A binder for this site on the hydrogenase maturation factor HypA has to cover a mostly helical surface where greasy side chains mix with polar and charged ones. The chemical problem is to bury the nonpolar parts without stranding the polar groups among them.

Target sequence: MHELSLCRSIAGIATRAAGGRRVERVQLDVGHLRQVVPETLVYCWGVVCEQTPQLAGSRLDVTSIPAVLDCRRCGAETTLTGLPIIVCSACGTNDVAVRSGEEFLVRSMDVATTEGYDRDG

Starting 68-residue minibinder: GLPTKKEMEELERLIERVMNHPRKRKKGRRLISSFLRFYEKNKHKSSMSERDWVNLFKDLLEWDLEQQ

Structure prediction before any mutation:
Amino acid sequence: MHELSLCRSIAGIATRAAGGRRVERVQLDVGHLRQVVPETLVYCWGVVCEQTPQLAGSRLDVTSIPAVLDCRRCGAETTLTGLPIIVCSACGTNDVAVRSGEEFLVRSMDVATTEGYDRDG
Amino acid sequence: GLPTKKEMEELERLIERVMNHPRKRKKGRRLISSFLRFYEKNKHKSSMSERDWVNLFKDLLEWDLEQQ
Repeated sequence: MHELSLCRSIAGIATRAAGGRRVERVQLDVGHLRQVVPETLVYCWGVVCEQTPQLAGSRLDVTSIPAVLDCRRCGAETTLTGLPIIVCSACGTNDVAVRSGEEFLVRSMDVATTEGYDRDG
Repeated sequence: GLPTKKEMEELERLIERVMNHPRKRKKGRRLISSFLRFYEKNKHKSSMSERDWVNLFKDLLEWDLEQQ
């Protein structure tokens, strides 16, 4: 489903980016509007990593990015703290731009610093 | 929401396949046990519905069977 499918996608990104090195940590930014349950995502990561040797024992660190809207009508900034109702809190218009809150991004990874034991092969 | 009868029957069949897998049933039993602990710890404080929990469990079991 969504969290497991997302973790499988992140695992693909991480293994490709690590270039054969062992992955120790993945830093993920997830926007509030993605409607992801962070504890479920972290649980699913553990399950995926048990079956992926390059990721075994790695940590998924999730940073939730707030949803912030810029009103095109009145210029006010709205930060959504609960329900994802995309309207300006000052004037009620839906003519807004989403500045943040839609992120799904691997910001950084920690990989093993030297995997030189198999330099020949 | 609540899972349908069909969804529950599918889950039951998946559990049986994982529990009795000829080569990896120990791993499958560990996955089931791990998931049930996670569910019990989080069911009252999570925004996930009972149907969401059932569907996650099915997804995990299907993926476990696929990893051969």

Every structure and binding outcome here is computed, with no measurement behind it. Substitutions are always in the binder, whose second and third helices, with nearby loops, face the target.

## Design 1: F38M, S47D, M48Q, E66N

With F38M, S47D, M48Q and E66N, predicted affinity is far lower than at the start. In the starting binder, Phe38 in helix 2 rests against target Glu39, Thr40 and Tyr43, while loop residues Ser47 and Met48 reach target Val37, the former only just. Met48 also covers target Thr40, and Glu66 in helix 3 forms a salt bridge with target Arg8. The variant has no reliable bound model. Lost packing and lost charge pairing could both contribute.

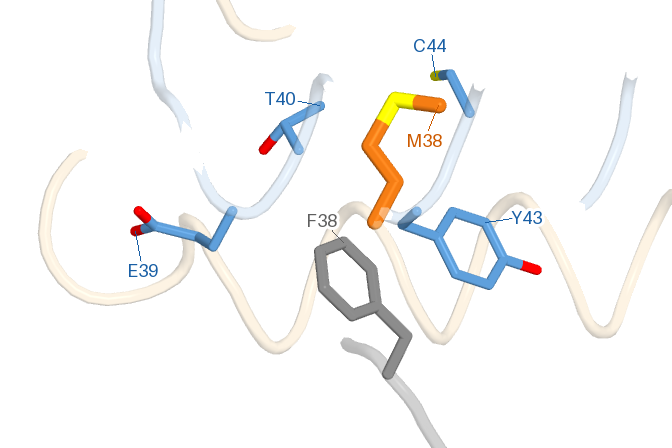
F38M, laid onto the earlier design's pose near target Glu39, Thr40, Tyr43 and Cys44, with the old side chain gray, the new one orange and target residues blue. Each close-up shows one of several predicted models, with close polar atoms joined by dashes; some don't hold up in repeat predictions, and the text doesn't count them.

## Design 2: S47N, E66M

Pairing S47N with E66M is expected to reduce affinity sharply. Methionine cannot replace the charge that Glu66 offers target Arg8, which seems a greater loss than Ser47's marginal contact. However, the binder's placement becomes uncertain, and neither substitution is tested alone.

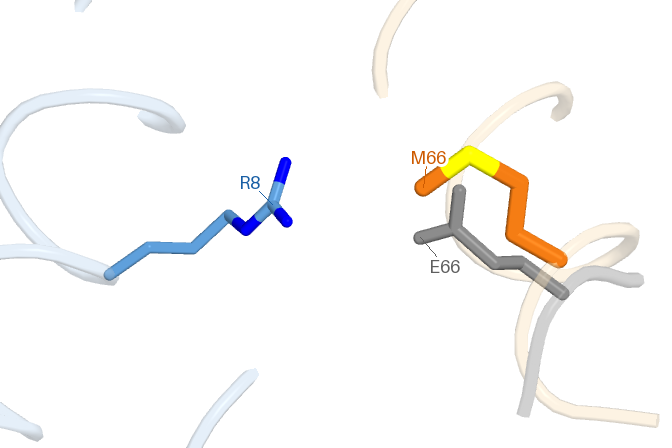
E66M beside target Arg8.

## Design 3: D64I

D64I leaves predicted affinity essentially unchanged. Asp64 in helix 3 hydrogen bonds to target Gln51, whereas isoleucine packs against it, and binder Phe35 gains packing on target Tyr43. The exchange appears roughly even, and the starting sequence remains the current lead.

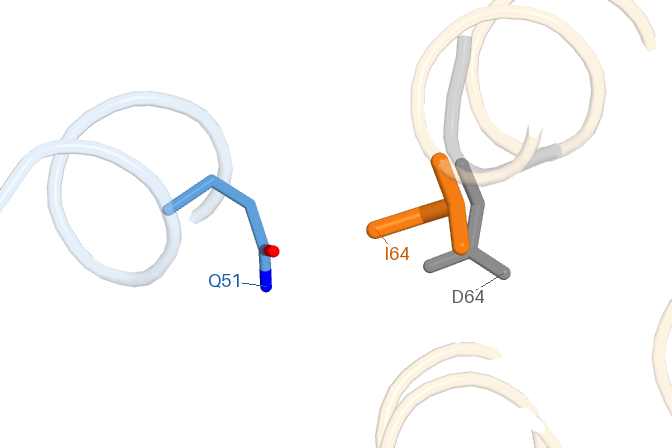
D64I beside target Gln51.

## Design 4: S34A, F38Q, S47N, E66R

The binder carrying S34A, F38Q, S47N and E66R is predicted to bind much more weakly. Alanine lacks the hydroxyl of Ser34, which hydrogen bonds from helix 2 to target Tyr43. Glutamine replaces the Phe38 ring, and arginine brings a like charge to the position facing target Arg8. Any of these, or the loop change, might explain why no convincing complex emerges.

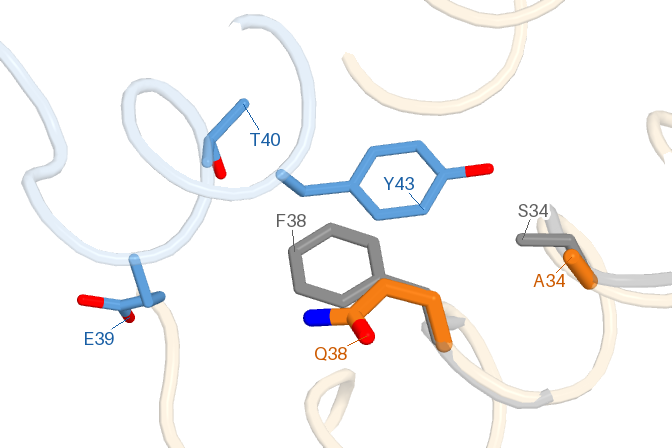
F38Q and S34A, laid onto the earlier design's pose near target Glu39, Thr40 and Tyr43.

## Design 5: Q67E

Predicted affinity decreases with Q67E. Gln67, in the binder's tail, lies against target Gln51, but glutamate only grazes it. The charged group may prefer water to this neutral partner.

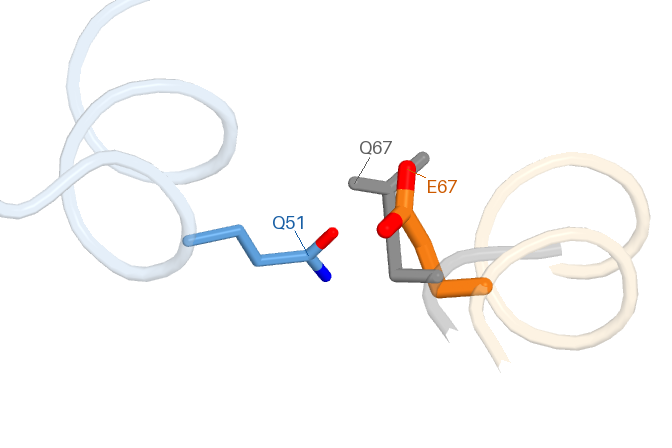
Q67E beside target Gln51.

## Design 6: E50P, W63F

E50P with W63F gives a better predicted binder, which becomes the current lead. In helix 3, Phe63 meets the same target residues as tryptophan did: Leu4, Arg8, Val47, Val48 and Gln51. Binder position 50 makes no lasting contact before or after, and binder Lys27 stops packing against target Gln51. The smaller ring may fit more comfortably, or proline may steady the start of helix 3; the contacts do not settle it.

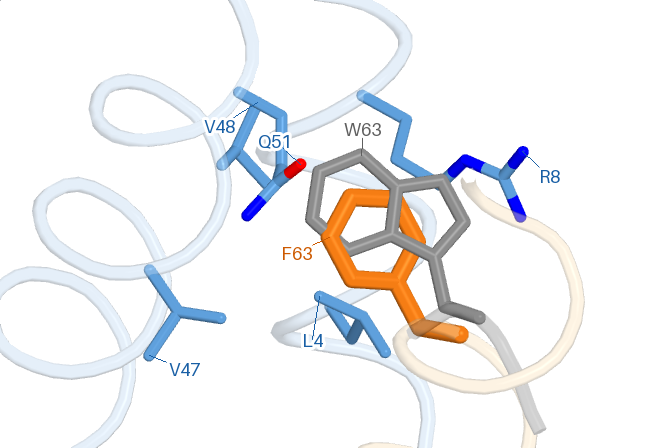
W63F among target Leu4, Arg8, Val47, Val48 and Gln51.

## Design 7: L56W, Q67E

Adding L56W and Q67E makes predicted affinity much lower. In the current lead, Leu56 in helix 3 sits against target Met1 and Thr40, where tryptophan may be too bulky. The variant cannot be placed reliably, and since Q67E was unfavorable alone, the tryptophan's share is unclear.

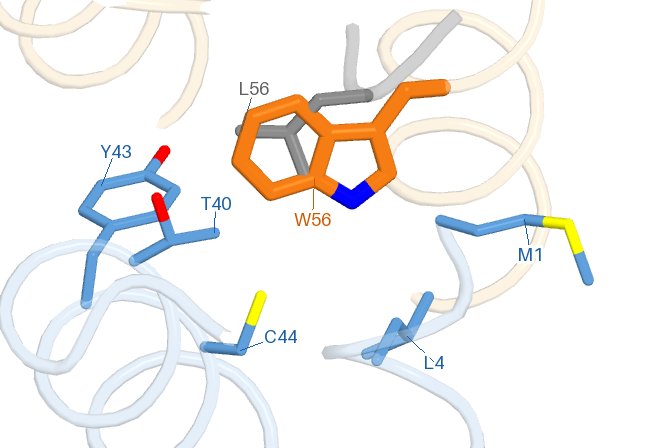
L56W near target Met1, Leu4, Thr40, Tyr43 and Cys44.

## Design 8: K27A

K27A is expected to enhance affinity and joins the current lead. Lys27 in helix 2 was hydrogen bonding to target Gln51, while alanine makes no persistent contact. Losing a bond does not explain the gain, though alanine may favor the helix or avoid the cost of pinning down a flexible lysine.

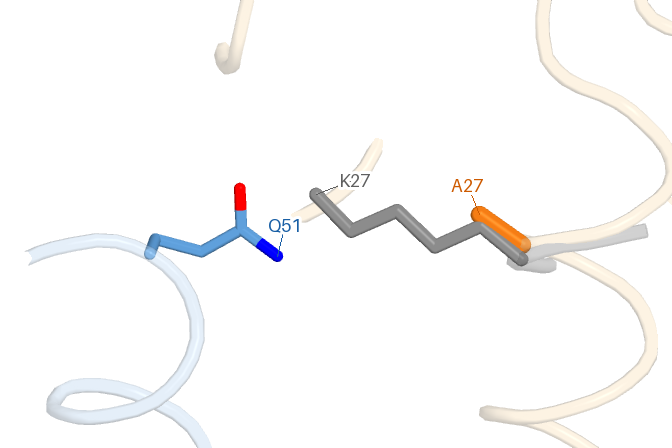
K27A near target Gln51.

## Design 9: N55L, F63E

N55L combined with F63E yields a far poorer predicted binder, with no well-defined bound position. Asn55 in helix 3 only brushed target Met1, but Phe63 covered target Arg8, Val47, Val48 and Gln51. Putting a carboxylate against the two valines is the likelier cause, even with an arginine nearby.

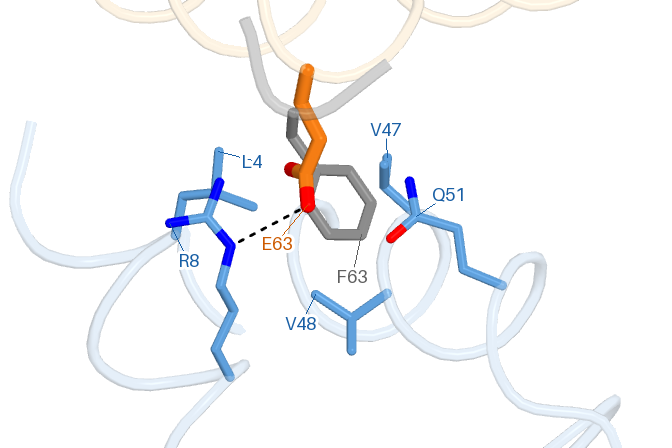
F63E among target Leu4, Arg8, Val47, Val48 and Gln51.

## Design 10: S34F

S34F alone causes predicted affinity to fall steeply. The ring cannot make serine's hydrogen bond to target Tyr43 and needs much more room. Either problem could account for the absence of a credible complex.

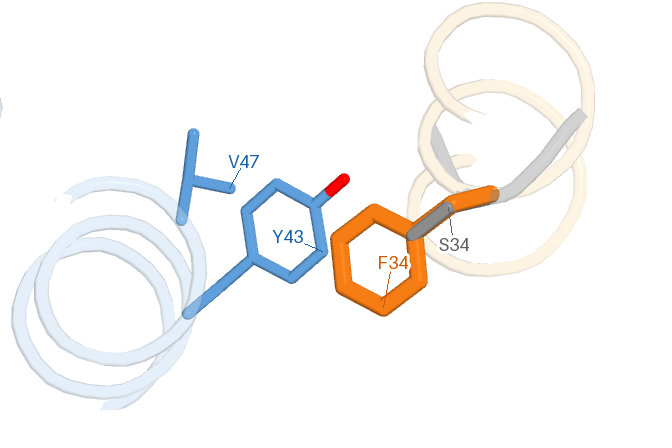
S34F, laid onto the earlier design's pose near target Tyr43 and Val47.

## Design 11: S34L

With S34L, the binder is predicted to bind far more weakly, and its placement is again uncertain. Leucine is smaller than phenylalanine but still outsizes serine and offers target Tyr43 no polar partner. This position seems to need a small hydroxyl-bearing residue.

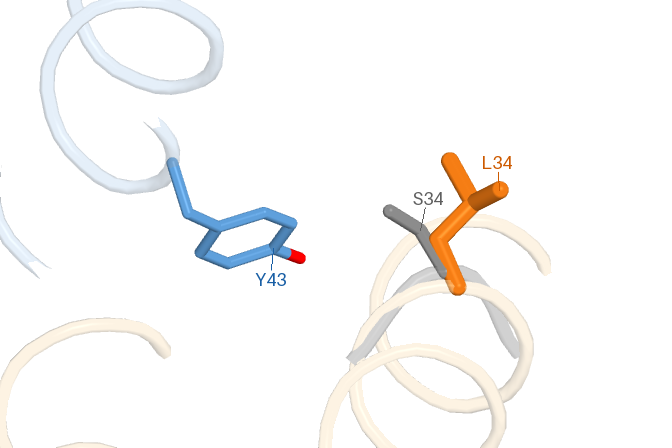
S34L, laid onto the earlier design's pose near target Tyr43.

## Design 12: N42L

N42L is expected to reduce affinity greatly. Asn42 in helix 2 makes only glancing contact with target Glu39, while leucine packs against it. The added contact does not itself explain the drop, but a greasy group may shield the carboxylate from water without compensating it.

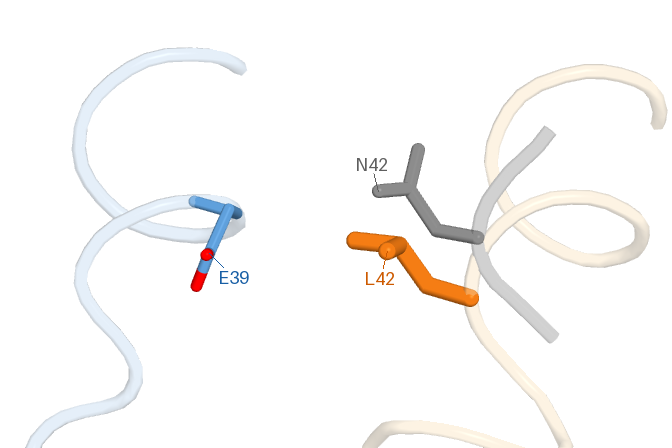
N42L beside target Glu39.

## Design 13: K41A, S47P, D59E, D64I

Predicted affinity increases with K41A, S47P, D59E and D64I, and all four enter the current lead. Pro47 packs on target Val37, which serine hardly reached, and may stiffen the loop. Ile64 meets target Gln51, where aspartate no longer held a steady contact. Position 41 in helix 2 stays clear of the target, and position 59 in helix 3 still only skims target Met1 and Leu4. The new packing plausibly helps, but no single substitution can be credited, and D64I was neutral in the starting binder.

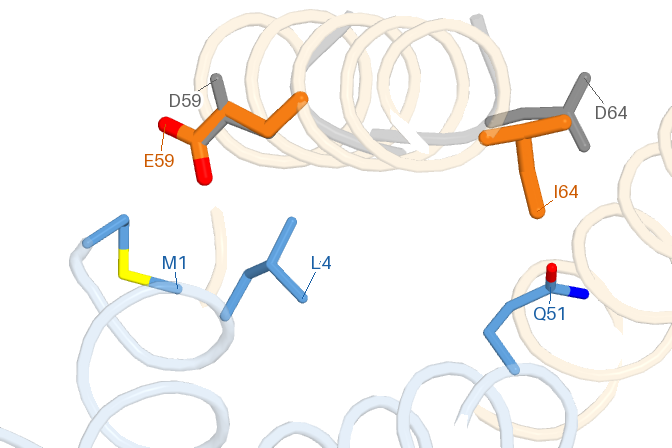
D59E and D64I near target Met1, Leu4 and Gln51.

## Design 14: S34N, F38I

S34N together with F38I is a much poorer predicted binder, lacking a dependable bound model. Asparagine is polar but may not reproduce serine's geometry at target Tyr43. Branched isoleucine may cover target Glu39, Thr40 and Tyr43 less well than a flat ring. The two effects cannot be separated.

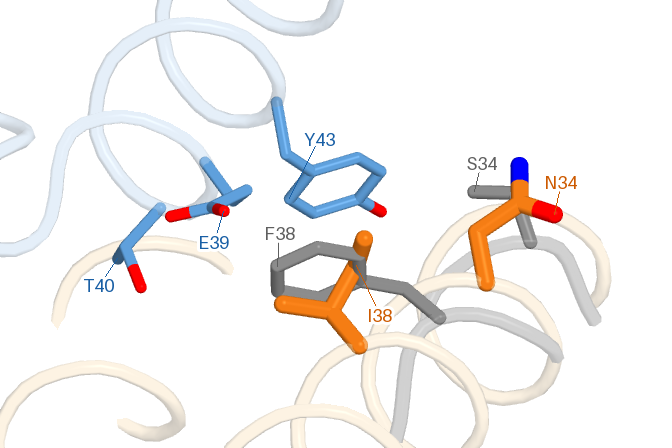
F38I and S34N near target Glu39, Thr40 and Tyr43.

## Design 15: K6E, N55L, E59D, I64F

After K6E, N55L, E59D and I64F, predicted affinity is about the same. Asp59 hydrogen bonds to the backbone of target Met1, and Leu55 newly grazes that residue, but Phe64 loses isoleucine's contact with target Gln51. Position 6 in helix 1 remains off the interface. Gains and losses may cancel, and the current lead stands. Leucine's tolerance here also points toward F63E as the trouble in design 9.

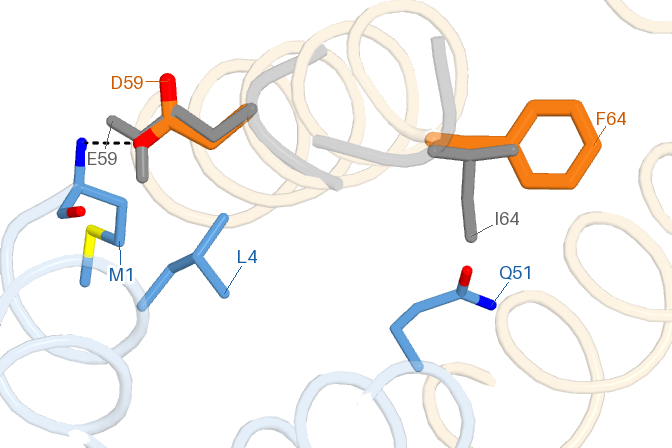
E59D and I64F near target Met1, Leu4 and Gln51.

## Design 16: E59F

Predicted affinity is lower with E59F. Phenylalanine packs on target Met1, which glutamate only skimmed, but binder Met48 and Asp52 both lose their contacts with that residue. The ring seems to gain its contact at their expense.

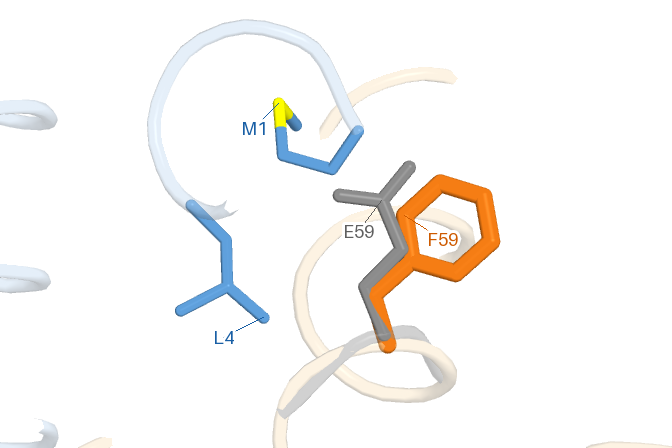
E59F near target Met1 and Leu4.

## What the predictions favor

The best overall is design 13, carrying K27A, K41A, S47P, E50P, D59E, W63F and D64I. It has a confidently modelled interface and is predicted to bind far more tightly than the start.

Final sequence: GLPTKKEMEELERLIERVMNHPRKRKAGRRLISSFLRFYEANKHKSPMSPRDWVNLFKELLEFILEQQ

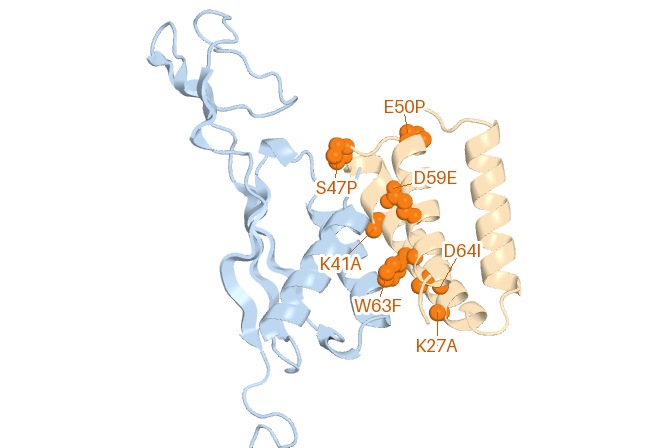
The final complex, with the target pale blue, the binder pale orange and side chains that differ from the start as orange spheres.

The predictions favor a nonpolar center. Binder Leu31, Leu60 and Phe63 cover target Val47, with Leu60 also reaching target Leu4 and Phe63 reaching target Val48. Binder Phe35 and Phe38 lie against target Tyr43, while Pro47, Met48 and Leu56 cover target Val37, Met1 and Thr40 between them.

Around that center, the models favor small, polar Ser34 for target Tyr43, acidic Glu66 for target Arg8, and neutral Gln67 for target Gln51. Binder position 59 accepts either acidic residue, and position 27 does better as alanine than lysine. The case for Phe38 and Glu66 rests on their contacts and on combined substitutions only.

The clearest things to avoid in the binder are large nonpolar residues at 34, leucine at 42, phenylalanine at 59 and glutamate at 67. Charge at 63 and extra bulk at 56 are also suspect. Against this target, an added contact does not reliably raise predicted affinity, especially beside a charged group or at a neighbor's expense.